# Minibinder edits against MMS19

The target was the MMS19 nucleotide excision repair protein from Eurotiomycetes.

Target sequence: MASSDTRDYILAVESNKDGALQIAQDTAKKLQARQTTLIEVVQSLGEYINDEDDKIRARAVSYLTAIISSLPPTFLSRQQIDVLCDFLCARIEDGGAIEGLSNLQSLDRFTNNMAQAVVKAVIDHFSDLQSRTQGARYKVLQLLNEMMQNHRKGKQIASATWEISRWWELQQWLEGRKTPETSC

Starting minibinder: MSEFEGLSEEERRKKIEELKDKAMVQYLRLLKGLLSESEEEKEEARRRNGEAYREIVEELSELFGSREKALEFLREVQREMQRGFYSSQ

Co-folded model of the target and the binder:
């Protein structure tokens, strides 16, 4: 049953990482064998994904991320990838979500439209000083760089990144020409 | 007088990390503005980023006692934020 596998993963993942990984790999095999469905797996997270404890939420998200990484690159349909991207973006603050998006963006059926949607959602969420630790923003920036490497042709994001590099070089040059601060 | 004089070593580290985080936020804000279809919004994002950049340089300069060290630090922050991008160009 999908709900018992999810509970077993969440209980195991902190103390028995190899056993937890095996559970995620077995779930990926069940998906491929049509012994369960993606909808059933996602529904089984419901109890844990809304937990008040961010560690429990992170475990739930990490289960989904581990399943995604265990599936063949051609298994998930475009529609399934889109739904998973929406799910992970809604939970981008929870541990494992950024890694899950990294796994999805490497898949053959991940489209440029999905990339633009994910990038927009992530940028809108993390451009606020109140929302994040520095570590989370660093992970977001790493995801954006991965997506630019993998989806660069014709993408506005790569062009904007090049412009930022040149803009910051200009700012560096301008600030380097100023007289040193004469604080008292 | 520098507002950072008298800070403990731990307090200085915290302030430097806060300024690094501000730089990351400004990077994302500039990226957001540059992705706009509006040239007016792009120019506003550039202007705001320049102002924020100057402010961050000033604060880091006081913390390090050197503008050159502040700029070197921000160059490293930029390198971290764009890790991997340059290797494919």
């Amino acid at each position: 049953m999908a709900s018992s596998d999810t509970r077993d993963y969440i209980l195991a993942v902190e103390s028995n990482k190899d056993g937890a990984l095996q559970i995620a790999q077995d779930t990926a095999k069940k998906l491929q064998a049509r012994q369960t469905t993606l909808i059933e797996v996602v529904q089984s997270l419901g109890e844990y994904i809304n937990d008040e404890d961010d560690k429990i939420r992170a475990r739930a998200v990490s289960y989904l991320t581990a399943i995604i990484s265990s599936l063949p690159p051609t298994f998930l349909s475009r529609q399934q990838i889109d739904v998973l991207c929406d799910f992970l973006c809604a939970r981008i603050e929870d541990g494992g979500a950024i890694e899950g998006l990294s796994n999805l963006q490497s898949l053959d059926r991940f489209t440029n439209n999905m990339a633009q949607a994910v990038v927009k959602a992530v940028i809108d969420h993390f451009s606020d000083l109140q929302s994040r630790t520095q570590g989370a923003r660093y992970k977001v920036l790493q995801l954006l760089n991965e997506m630019m490497q993998n989806h660069r042709k014709g993408k506005q994001i790569a062009s904007a990144t090049w412009e930022i590099s040149r803009w910051w070089e200009l700012q560096q040059w301008l600030e380097g020409r100023k007289t040193p601060e004469t604080s008292c | 007088m520098s507002e950072f004089e008298g800070l403990s070593e731990e307090e200085r580290r915290k302030k430097i990390e806060e300024l690094k985080d501000k730089a990351m936020v400004q990077y994302l804000r500039l990226l957001k503005g540059l992705l706009s279809e509006s040239e007016e919004e792009k120019e506003e994002a550039r202007r705001r980023n320049g102002e924020a950049y100057r402010e961050i340089v000033e604060e880091l300069s006081e913390l390090f006692g050197s503008r050159e060290k502040a700029l070197e630090f921000l160059r490293e922050v930029q390198r971290e934020m764009q890790r991997g991008f340059y290797s494919s160009q």

All structures and effects on binding described here came from computed predictions, and none was measured in a laboratory.

## M24E+L28F+L34F+R46K

On the binder's first helix, M24 lay against target Y138 and L141, L28 against F126 and L141, and L34 against A160, E163 and I164. R46, on the second helix, paired with target E163 and touched W167. Carrying M24E+L28F+L34F+R46K, the modelled complex appeared more stable than the starting one, and this design became the running best.

E24 formed a salt bridge with target R137 and a hydrogen bond to Y138, while F28 extended the leucine's reach to target R137 and V140. F34 kept the same neighbours, and K46 retained only target W167. Charge pairing and fuller packing may both have helped, but this design could not separate the edits.

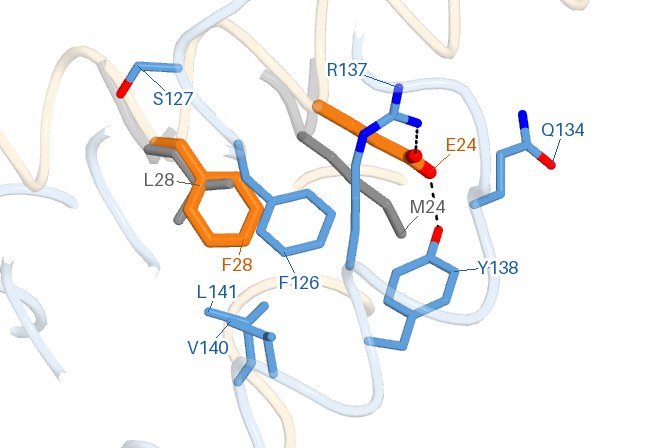
L28F and M24E near target F126, R137, Y138 and L141, with old side chains in gray, new ones in orange and target residues in blue. Throughout, dashed lines are the polar contacts of just the one model drawn; the description keeps to bonds found in a majority of the models.

## L31E

Binder L31, on the first helix, rested on target I123 and I164. As a result of L31E, much of the predicted affinity was lost, and the edit was dropped. The binder could no longer be placed reliably. A carboxylate between isoleucines would probably shed its water without finding a partner for its charge.

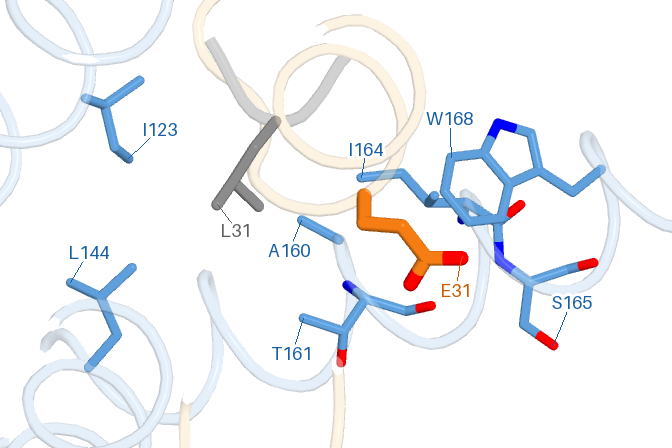
L31E laid onto the earlier pose, near target I123, L144 and I164.

## K22P+L31F+K46R+R67E

Binder K22 grazed target L129, L31 sat on I123 and I164, and K46 touched W167. R67, on the third helix, made a salt bridge with target E175 and lay beside K178 and T179. According to the prediction, K22P+L31F+K46R+R67E made the binder far worse at holding the target, so the running best stood.

No trustworthy pose emerged to show why. Proline could have disrupted the first helix, phenylalanine could have crowded the isoleucines, or E67 could have repelled target E175.

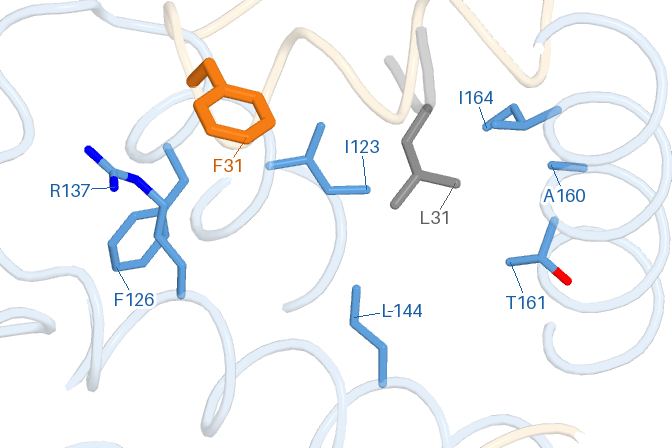
L31F superimposed on the earlier pose, with target I123, F126 and I164.

## L30F

L30, on the binder's first helix, nestled against target I164, W167 and W168. With L30F, the predicted complex looked far less stable than the running best, and leucine stayed.

F30 still met target I164 and W167 but missed W168. Binder F34 also came away from target I164, and binder K42 lost a salt bridge to E163. The rigid ring probably fitted this spot poorly and displaced its neighbours.

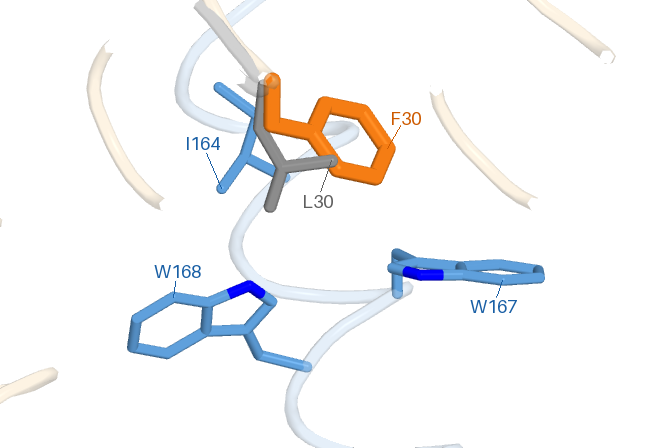
L30F beside target I164, W167 and W168.

## G50A

Binder G50, on the second helix, only brushed target W167 and Q171. G50A brought a gain in predicted affinity and was carried forward. Alanine made equally little contact, so the interface did not explain the gain. It favors helices more than glycine does and may have steadied this one.

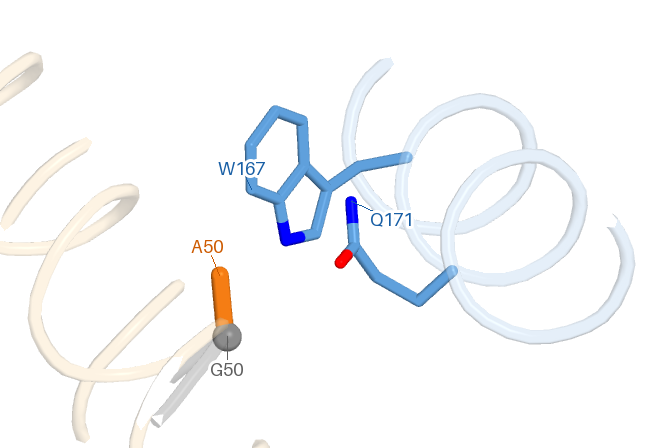
G50A next to target W167 and Q171.

## F28Y

Binder F28 sat among target F126, R137, V140 and L141, with a backbone hydrogen bond to S127. F28Y was predicted to leave the binder much worse at holding the target and was not kept.

Y28 hydrogen-bonded to the backbone of target R137 and touched L129, but left F126. Binder V25 and R29 also lost contacts with target S127. Accommodating the hydroxyl likely moved the ring, at a cost the new bond did not repay.

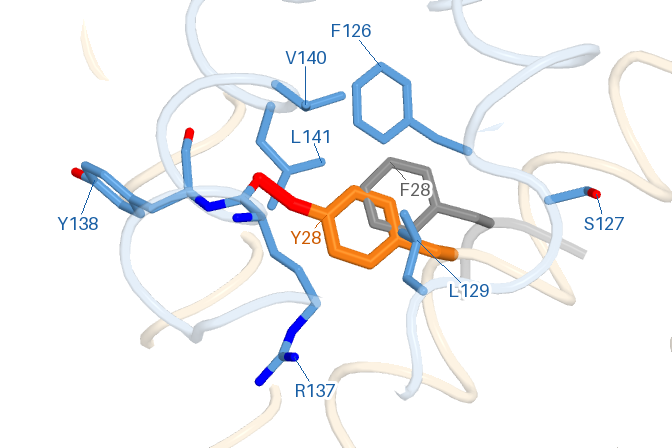
F28Y among target F126, L129, R137, V140 and L141.

## Y27E

Y27, on the binder's first helix, spanned target L141, I164 and W168. Carrying Y27E, the computed complex appeared less stable than the running best, so tyrosine remained. E27 hydrogen-bonded to target W168 but gave up the ring's packing, which suggested that covering this nonpolar surface mattered more than a polar link.

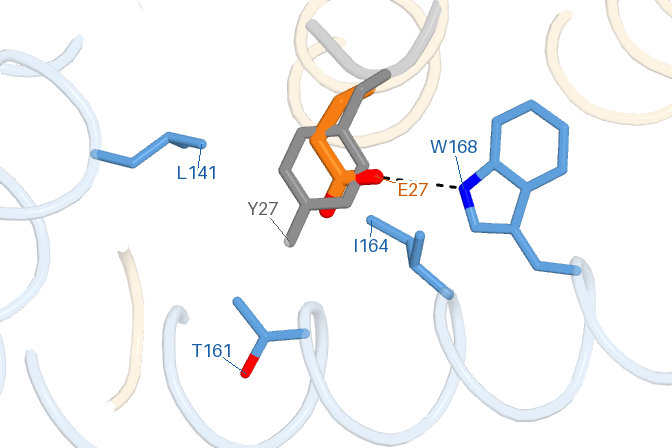
Y27E with target L141, I164 and W168.

## G84P

Binder G84, late in the third helix, scarcely reached target L141 and Q142. As a result of G84P, predicted affinity was gained, and the edit joined the running best.

P84 settled against both residues and made a backbone hydrogen bond to target N145, while binder Q82 bonded to the backbone of target T161. Proline often disrupts helices, but so near the chain's end it may have added nonpolar contact at little cost.

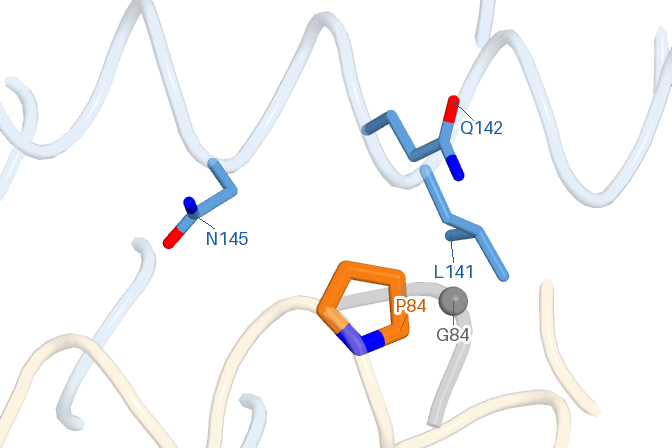
G84P beside target L141, Q142 and N145.

## E24M+F28L+R29K+F34L

Binder E24 bonded to target R137 and Y138, F28 lay among F126, R137, V140 and L141, R29 bonded to the S127 backbone, and F34 covered A160, E163 and I164. According to the prediction, E24M+F28L+R29K+F34L left the binder far worse at holding the target, and the set was discarded.

M24 and K29 stayed in contact but lost their polar bonds. L28 fell short of target V140 and L141, and L34 of A160. Both kinds of loss plausibly contributed, though their shares were unclear.

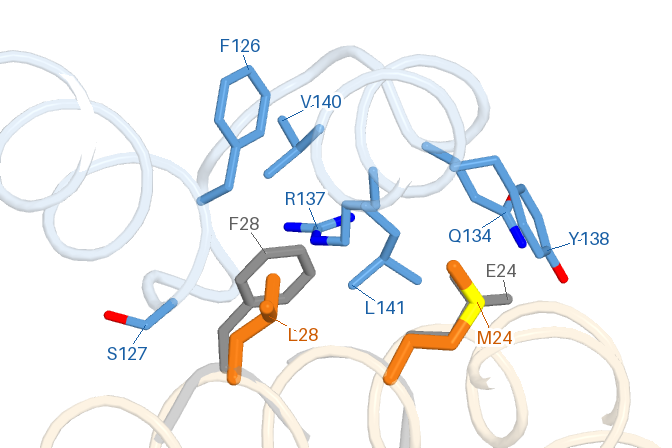
F28L and E24M near target F126, R137, Y138 and V140.

## F34W

Binder F34 lay over target A160, E163 and I164. With F34W, the modelled complex appeared much less stable than the running best, and phenylalanine was retained.

W34 kept those neighbours and added target W167, so its own contacts did not account for the drop. Further along the helix, binder K22 left target L129 and binder E24 left Y138. The bulkier indole may have levered the helix out of position.

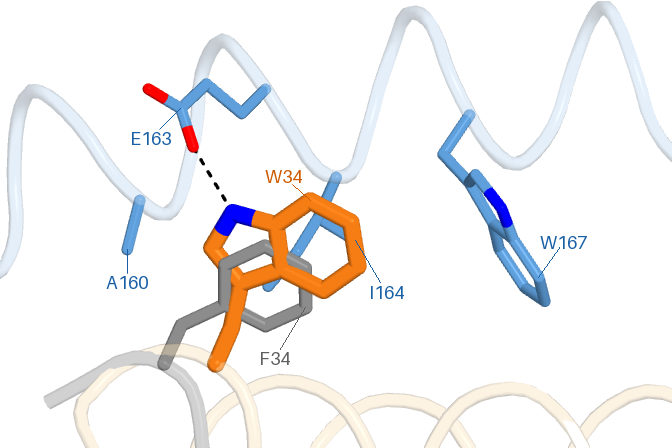
F34W with target A160, E163, I164 and W167.

## F28L

The ring of binder F28 reached from target F126 across R137 to V140 and L141. With F28L alone, predicted affinity was lost, and the running best was unchanged.

L28 touched target F126, S127 and R137 but not V140 or L141, apparently being too small to span the site. The drop was milder than with E24M+F28L+R29K+F34L, implying that the other edits in that set had together carried a cost of their own.

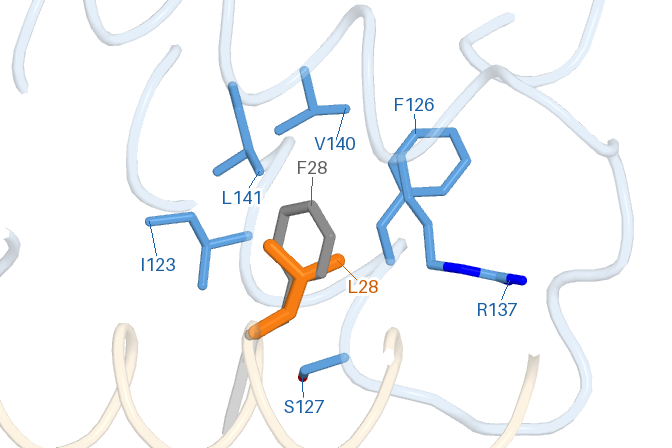
F28L among target F126, S127, R137, V140 and L141.

## Q26L+N49S

Q26, on the binder's first helix, had no consistent contact with the target, and N49, on the second, hydrogen-bonded to target W167. In the prediction, Q26L+N49S made the binder better at holding the target, and both edits were kept.

L26 likewise found no lasting partner, and S49 rested on target W167 without the hydrogen bond. Elsewhere, binder L35 reached target M148, Y53 reached W167, and L74 gained a backbone hydrogen bond to W168, although binder F85 left L144 and M148. The benefit may have come from the helices resettling, and neither edit could be credited alone.

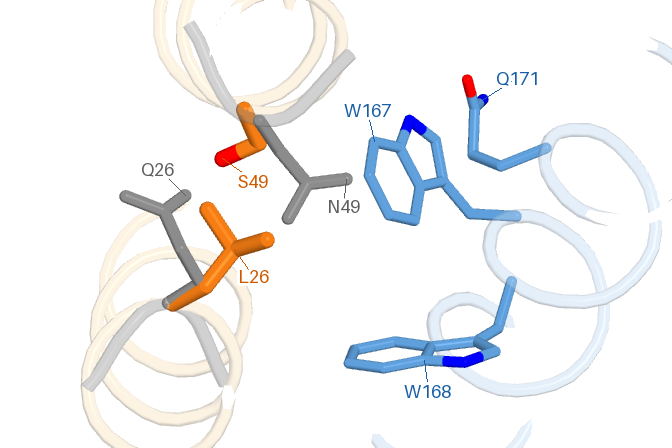
N49S and Q26L with target W167, W168 and Q171.

## F28L after Q26L+N49S

In the updated running best, binder F28 still contacted target F126, R137, V140 and L141. Carrying F28L, the predicted complex appeared far less stable, and F28 stayed.

This time L28 held target F126 and L141 but missed R137 and V140, and binder Y27 slipped off L141. In both backgrounds leucine covered only part of the site, supporting the idea that the ring's breadth mattered.

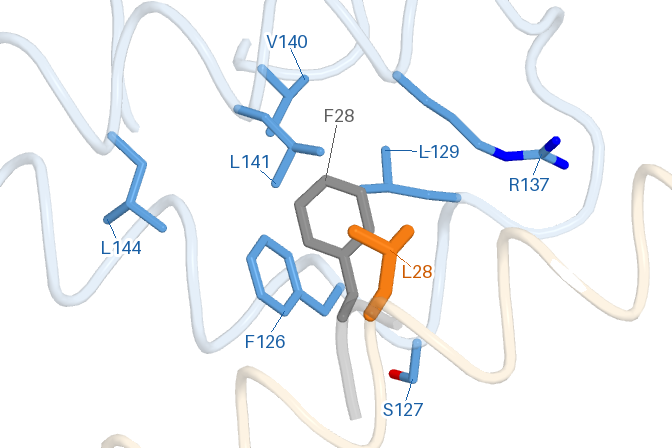
F28L near target F126, R137, V140 and L141.

## K22S+Y27Q+F85I+S88Y

Binder K22 touched target L129, and Y27 covered L141, I164 and W168. On the binder's third helix, F85 lay against target L141, N145, I157 and T161, and S88 hydrogen-bonded to N145. K22S+Y27Q+F85I+S88Y caused a large loss of predicted affinity and was set aside.

The binder shifted on the target. S22 hydrogen-bonded to target Q130 and Q27 to W168, while I85 lay by N145 and E146 and Y88 had no regular partner. Binder E24 also lost its salt bridge to R137. Removing the rings at 27 and 85 may have freed the binder to slide, though no edit was isolated.

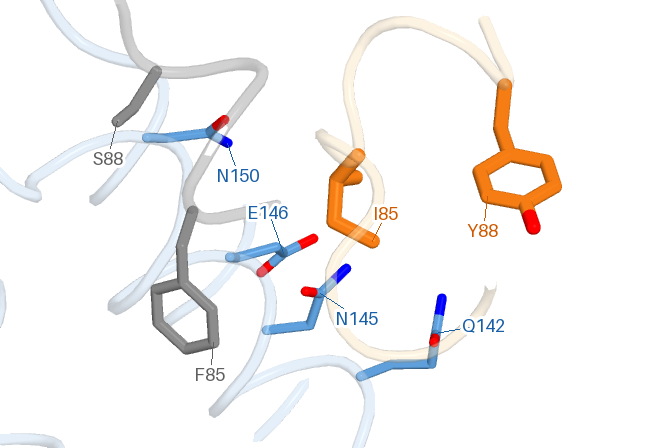
F85I and S88Y, with the old binder laid onto the new pose, near target Q142, N145, E146 and N150.

## L30Q+V57Y

Binder L30 contacted target I164, W167 and W168, and V57, on the binder's second helix, touched E175. According to the prediction, L30Q+V57Y made the binder worse at holding the target, and neither edit was adopted.

Q30 stayed on target I164 and W167 and hydrogen-bonded to W168, while Y57 still touched only E175. Binder Y27 lost its contact with W168. A polar amide probably suited this hydrophobic patch less well than leucine, but V57Y could also have contributed.

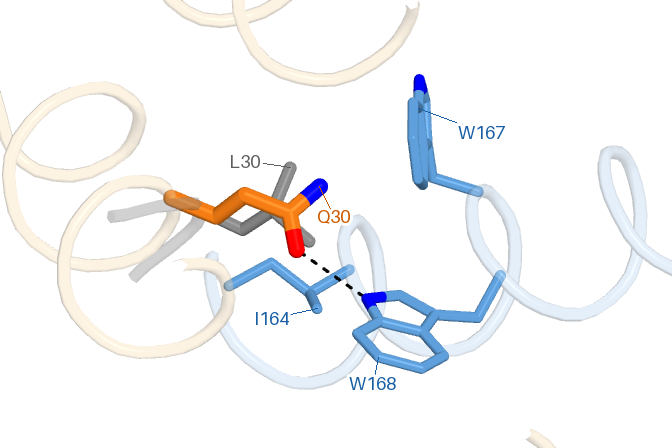
L30Q beside target I164, W167 and W168.

## E24D+L35F+L71Y+Q78R

Binder E24 bonded to target R137 and Y138, and L35 lay against M148, Q156, I157 and A160. On the binder's third helix, L71 met target Q172 and E175, and Q78 met W168. With E24D+L35F+L71Y+Q78R, the modelled complex appeared far less stable than the running best, and the edits were dropped.

D24 touched only target L141, and F35 moved toward V119 and I123, leaving M148 and A160. Y71 lacked the leucine's backbone hydrogen bond to target Q172, while R78 gained a hydrogen bond to S165. Aspartate may have been too short to replace glutamate, but the larger side chains could equally have disturbed the fit.

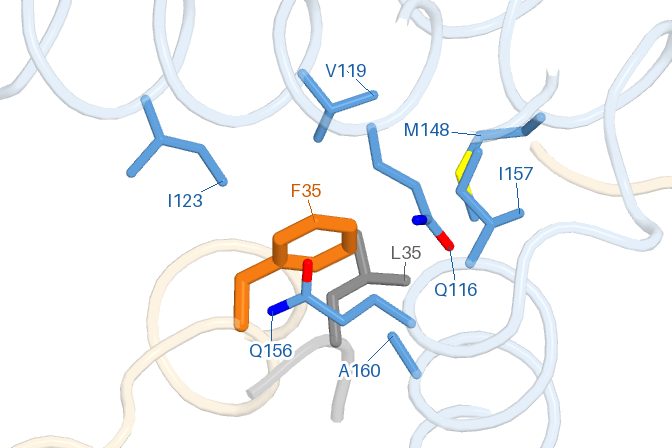
L35F with target V119, I123, M148, Q156, I157 and A160.

## M24E+Q26L+L28F+L34F+R46K+N49S+G50A+G84P

The best design overall carried these edits. It was predicted to bind far better than the start, with a confidently modelled interface.

Final sequence: MSEFEGLSEEERRKKIEELKDKAEVLYFRLLKGFLSESEEEKEEAKRRSAEAYREIVEELSELFGSREKALEFLREVQREMQRPFYSSQ

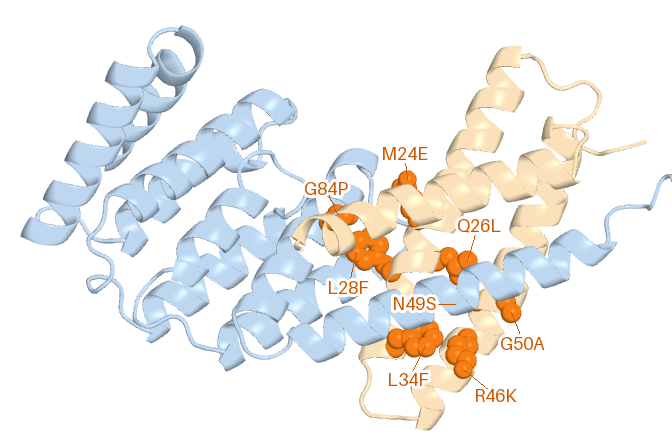
The whole final complex, with the target in pale blue, the binder in pale orange and side chains that differ from the start as orange spheres.

The predictions favored a first helix with a closely fitted hydrophobic face: phenylalanine at binder 28 spanning target F126 to L141, tyrosine at 27 and leucine at 30 over target I164 and W168, and leucine at 31 against target I123 and I164. Phenylalanine at 34 and leucine at 35 continued that face toward target A160. At its edge, glutamate at binder 24 paired with target R137, though it was never tested alone. Alanine was preferred to glycine at binder 50, as was proline at 84, and L26 with S49 helped as a pair. Binder Y53 and F85 supplied further aromatic packing.

The predictions argued against glutamate at binder 27 or 31, leucine or tyrosine at 28, phenylalanine at 30 and tryptophan at 34. On this face, a new hydrogen bond did not make up for lost packing, and extra bulk tended to cost contacts elsewhere.